Student: The target is transcription elongation factor GreA from Betaproteobacteria, possibly a single domain of it: MEGKLSAAQIIDPTQLDAGGKVVFGATVDLEDENSGDAVTYQIVGEDEADLKQGLINVSSPIARALIGKEEGDTAEVQAPGGVRRYEVVAVRYI

The starting minibinder is: SNYMRELKTKAILKYIEILKDKNLSYEEKFKKQANVRKWVGDNVKEELLLYLFAVLRKIRRIIMKR

Tutor: All structures and binding effects here are computational predictions, with no experimental measurements behind them.

Student: Tell me if Y26W compromises binding.

Tutor: It doesn't; it is predicted to strengthen it greatly. Tyr26, in the binder's second helix, hydrogen-bonds to target Asp29 and rests against Asp29 and Ala90. Tryptophan keeps the hydrogen bond and lies against Val89 and Ala90, so its larger ring probably covers this nonpolar patch better. Elsewhere, binder Phe30 now reaches target Leu30, and binder Arg57 hydrogen-bonds to the backbone of target Glu33. This candidate becomes the reference.

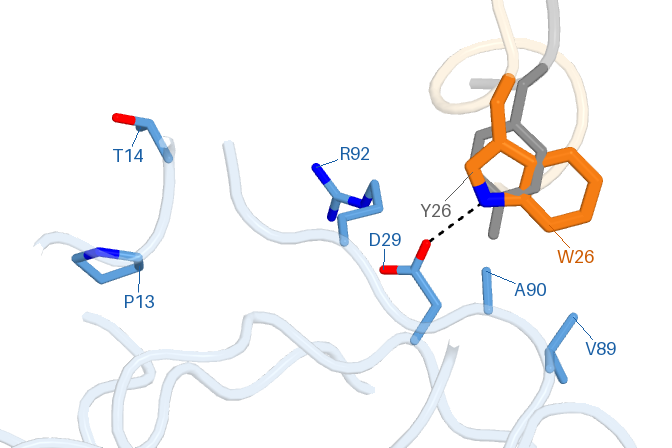
Y26W near target Asp29, Val89 and Ala90, with the old side chain gray, the new one orange and target residues blue. Only one of the repeated predictions is pictured each time, with dashes for its possible hydrogen bonds; the text goes by what most predictions agree on, which may be fewer bonds.

Student: What's the binding outcome of F30L?

Tutor: A large predicted reduction. Phe30, also in the second helix, sits against target Asp29, Leu30, Ala38 and Val89. With leucine, no reliable bound arrangement emerges. Leucine is hydrophobic too, but may lack the breadth to span these strand residues.

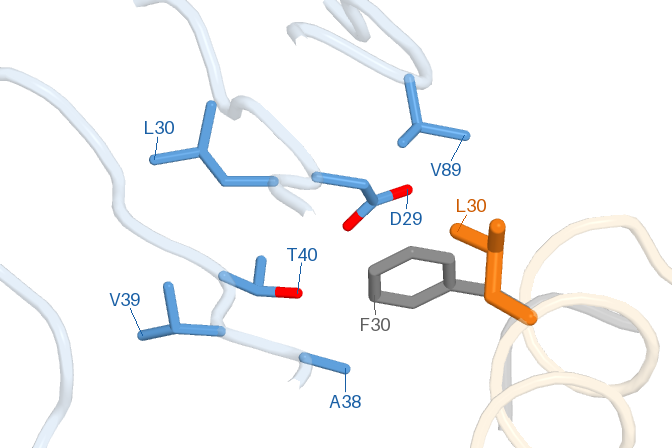
F30L overlaid on the reference pose, near target Asp29, Leu30, Ala38 and Val89.

Student: State whether R37K is favourable or unfavourable for binding.

Tutor: Strongly unfavourable, as modelled. Arg37, in the second helix, forms a salt bridge with target Glu31 and hydrogen-bonds to the backbone of Gly36. Lysine keeps the charge, yet the binder's placement becomes uncertain. Arginine's branched guanidinium group can probably serve both partners better than a single amino group.

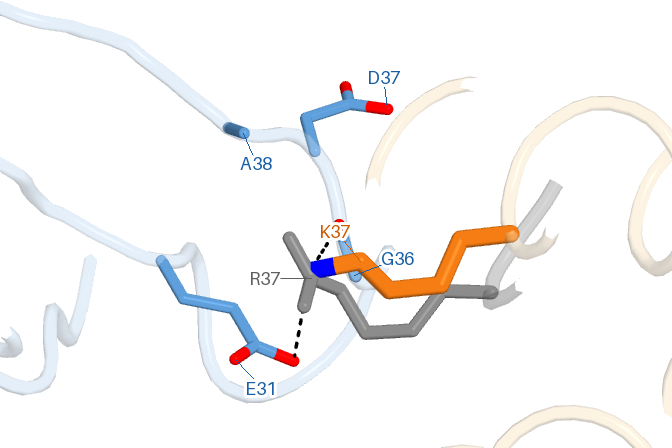
R37K near target Glu31 and Gly36.

Student: Does Y15R compromise binding?

Tutor: Yes, predicted binding is badly compromised. Tyr15, in the first helix, only grazes target Glu31. Arginine might seem a good partner for that acid, but the candidate has no convincing docked position. So faint an original contact doesn't explain the loss.

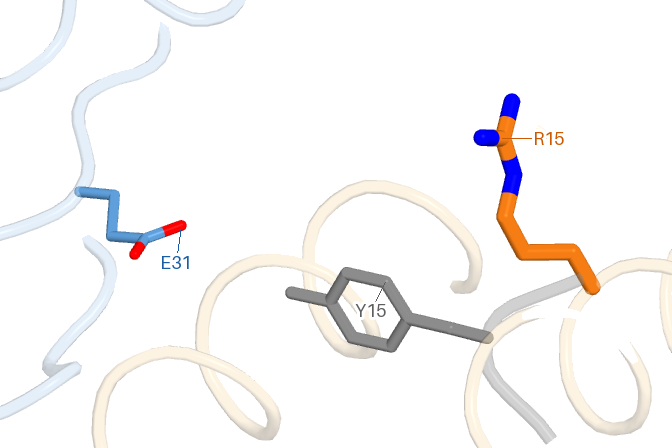
Y15R overlaid on the reference pose, near target Glu31.

Student: What's the outcome of R57K?

Tutor: A steep drop in computed binding. From the third helix, Arg57 makes salt bridges with target Glu31 and Glu87 and hydrogen-bonds to the Glu33 backbone. With lysine, the complex is no longer dependably predicted. Charge alone seems insufficient; arginine's reach and spread of hydrogen-bond donors likely matter.

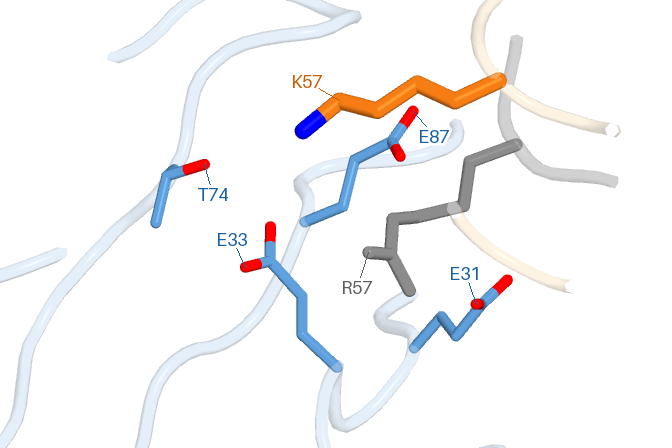
R57K overlaid on the reference pose, near target Glu31, Glu33 and Glu87.

Student: Is R57Q favourable or unfavourable?

Tutor: Very unfavourable in the prediction. Glutamine can donate hydrogen bonds, but it is shorter and neutral, so it cannot replace the salt bridges to target Glu31 and Glu87. No clear binding mode remains. Together with lysine, it suggests that this site needs arginine's shape as well as its charge.

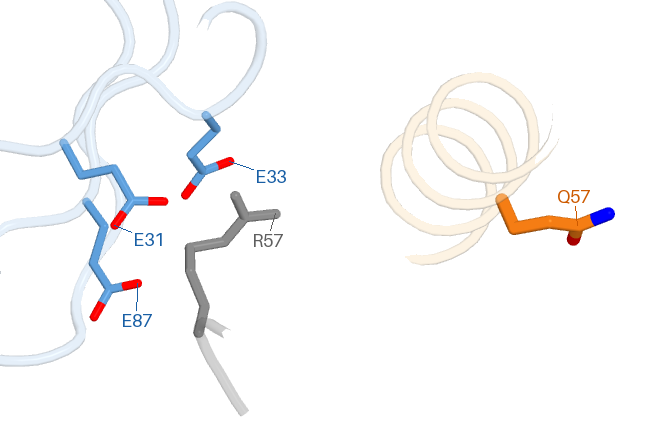
R57Q overlaid on the reference pose, near target Glu31, Glu33 and Glu87.

Student: Tell me if F53E compromises binding.

Tutor: Yes, severely, according to the model. Phe53, in the third helix, lies over the target's Asn34–Ser35 loop and neighbouring Gly36. Glutamate removes that flat face and brings negative charge to an already acidic region. Either could explain why the binder finds no settled position.

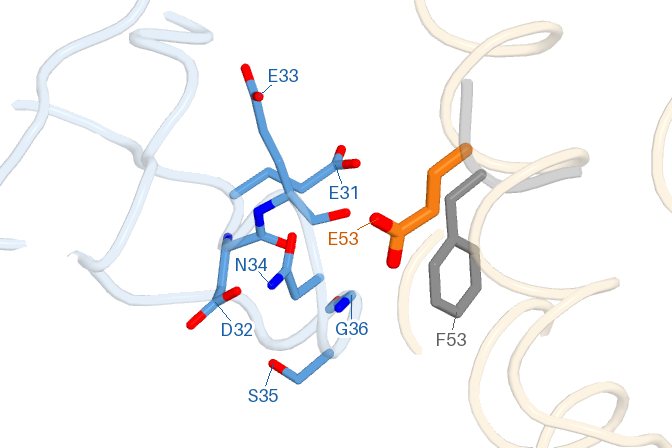
F53E overlaid on the reference pose, near target Asn34, Ser35 and Gly36.

Student: What's the binding outcome of Y15F?

Tutor: A large computed reduction. Without the hydroxyl, the light touch on target Glu31 gives way to no consistent target contact, and binder Phe30 loses target Leu30. Both swaps here cost more than the direct contact would suggest, so Tyr15 may help organise the binder's interface, though that is an inference.

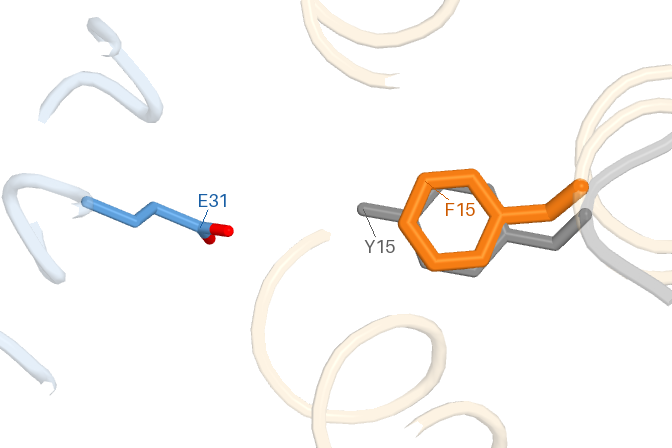
Y15F near target Glu31.

Student: State whether L50F is favourable or unfavourable.

Tutor: Unfavourable, by prediction. Leu50, in the third helix, leans on target Asn34. Phenylalanine does the same without gaining a partner, while binder Phe30 again loses target Leu30. Extra bulk beside this polar loop may nudge the binder out of its fit.

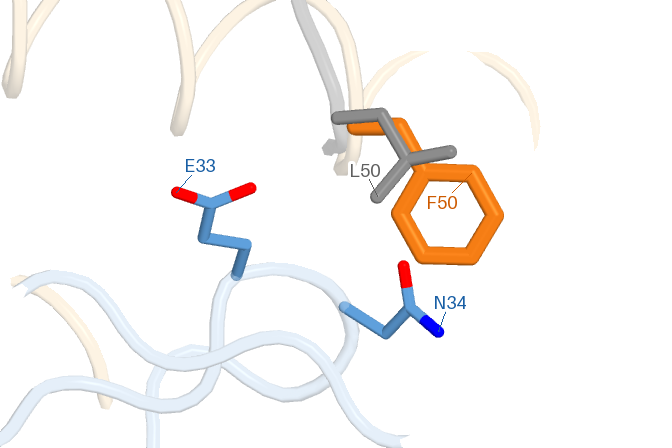
L50F near target Glu33 and Asn34.

Student: Does R66W compromise binding?

Tutor: Yes, the modelled loss is large. Arg66, at the binder's C-terminus outside the helices, forms a salt bridge with target Glu71 and hydrogen-bonds to the Val89 backbone. With tryptophan, which cannot make that salt bridge, the docking becomes doubtful. This tail appears to be a real anchor.

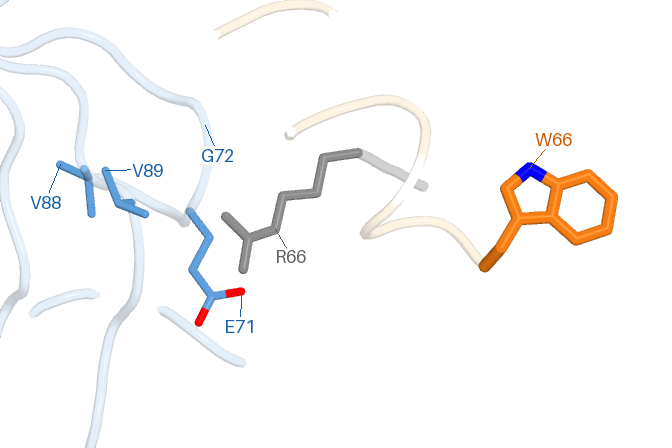
R66W overlaid on the reference pose, near target Glu71 and Val89.

Student: What's the outcome of R60Y?

Tutor: A sharp fall in predicted binding. Arg60, about a helical turn from Arg57, also pairs with target Glu31 and Glu87, and rests against Val89. Tyrosine yields no trustworthy complex, plausibly because its ring and hydroxyl leave those acids less well compensated.

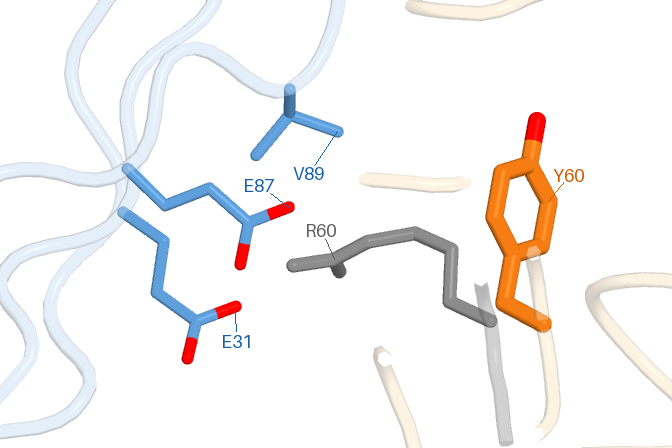
R60Y overlaid on the reference pose, near target Glu31, Glu87 and Val89.

Student: Is F53M favourable or unfavourable for binding?

Tutor: Heavily unfavourable, as computed. Methionine is nonpolar and uncharged, yet like glutamate it leaves the binder without a well-defined placement. Losing the ring is common to both, which suggests that target Asn34, Ser35 and Gly36 suit a rigid, flat partner. Glycine has no side chain, so a ring can lie close to its backbone.

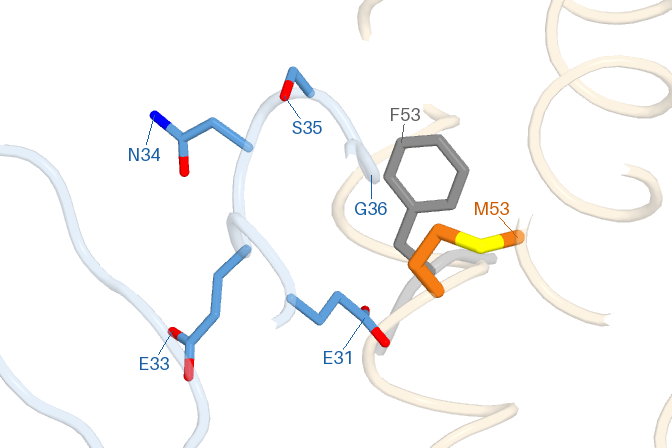
F53M overlaid on the reference pose, near target Asn34, Ser35 and Gly36.

Student: Tell me if R60I compromises binding.

Tutor: Yes, it is expected to weaken it greatly. Isoleucine could in principle suit target Val89, but offers nothing to replace arginine's salt bridges with Glu31 and Glu87. The model gives no firm bound arrangement.

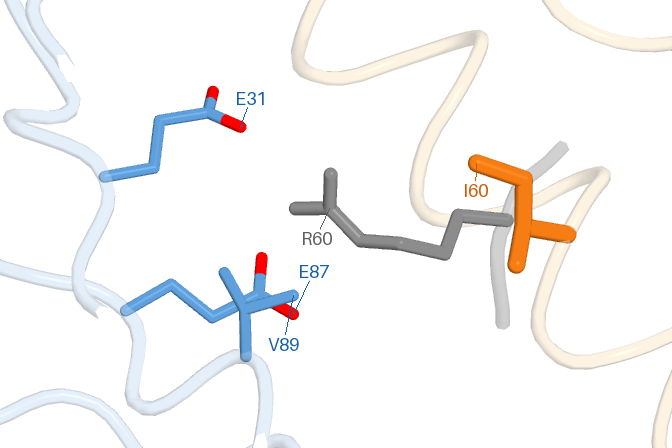
R60I overlaid on the reference pose, near target Glu31, Glu87 and Val89.

Student: What's the binding outcome of R60K?

Tutor: A major predicted reduction. Lysine retains the charge that tyrosine and isoleucine lack, but the binder's position is still unresolved. Bridging target Glu31 and Glu87 while touching Val89 seems to call for arginine's length and broad charged tip.

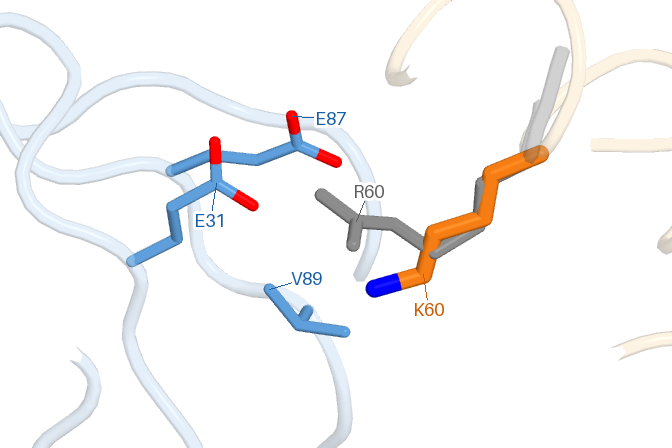
R60K overlaid on the reference pose, near target Glu31, Glu87 and Val89.

Student: State whether F30V is favourable or unfavourable.

Tutor: Deeply unfavourable in the model, with no credible docking. Valine is smaller even than leucine, and probably cannot fill phenylalanine's place against target Asp29, Leu30, Ala38 and Val89. Both swaps point to a need for a large, flat side chain.

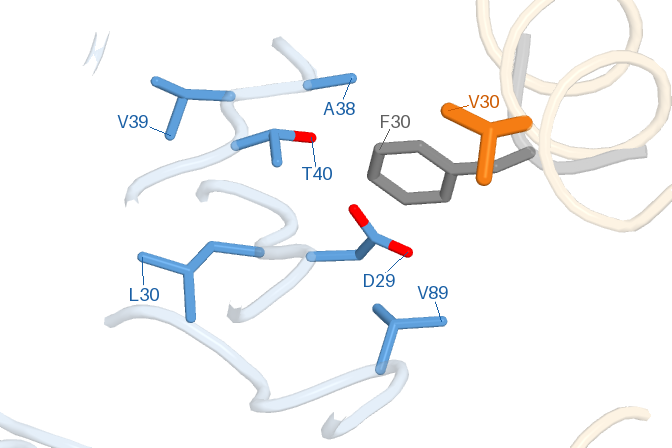
F30V overlaid on the reference pose, near target Asp29, Leu30, Ala38 and Val89.

Student: Does L50P compromise binding?

Tutor: It doesn't; predicted binding improves. Where leucine leans on target Asn34, proline only brushes it, so added contact doesn't explain the gain. Given the result with phenylalanine, less bulk may suit this spot. Proline could also reshape the helix locally, although it often destabilises helices. This candidate becomes the reference, carrying Y26W/L50P.

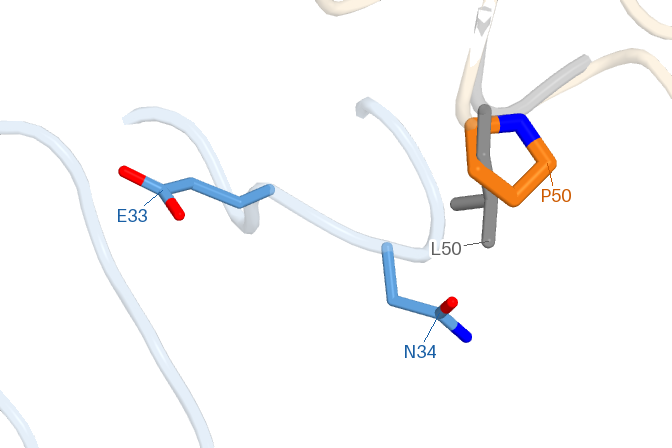
L50P near target Glu33 and Asn34.

Student: What's the outcome of R60Y on this reference?

Tutor: A large reduction in computed binding, as before. Arg60 still bridges target Glu31 and Glu87 and touches Val89, and with tyrosine the placement again becomes unreliable. Having Pro50 does not appear to ease the need for arginine.

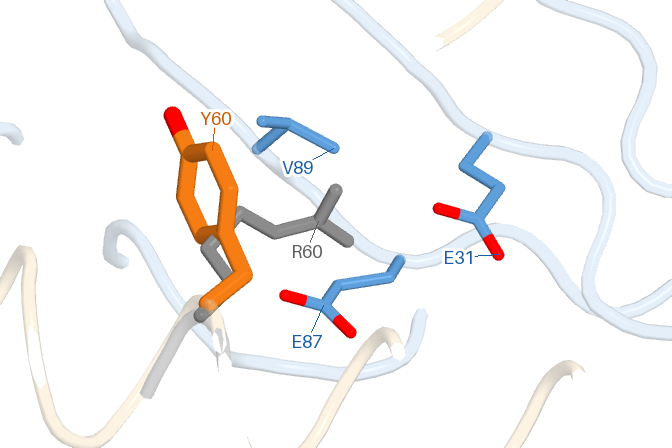
R60Y overlaid on the reference pose, near target Glu31, Glu87 and Val89.

Student: Which design is best overall?

Tutor: The Y26W/L50P candidate, whose interface is confidently modelled and whose predicted binding is far better than that of the start: SNYMRELKTKAILKYIEILKDKNLSWEEKFKKQANVRKWVGDNVKEELLPYLFAVLRKIRRIIMKR

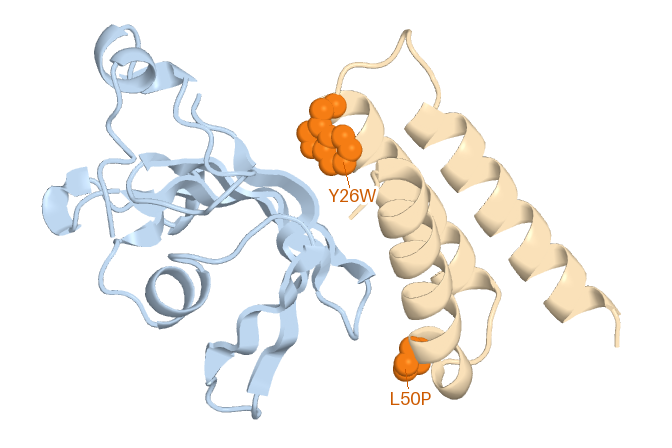
The final complex, with the target pale blue, the binder pale orange and the side chains that differ from the start as orange spheres.

Student: What does this target want from a binder?

Tutor: The predictions favour arginines facing its acids: binder Arg37, Arg57 and Arg60 around target Glu31, the latter two also reaching Glu87, and Arg66 at Glu71. They also favour aromatic rings on its strands and loop: binder Trp26 over Val89 and Ala90 with a hydrogen bond to Asp29, Phe30 across target Leu30, Ala38 and Val89, and Phe53 over Asn34 to Gly36. Salt bridges from binder Glu27 to target Arg92 and binder Arg61 to target Glu87 appear in the final model too, though no swap tests them.

At the margins, the predictions favour keeping binder Tyr15 and using compact proline at position 50. They argue against lysine or neutral replacements for the tested arginines, losing the rings at binder positions 30 and 53, and adding bulk beside target Asn34.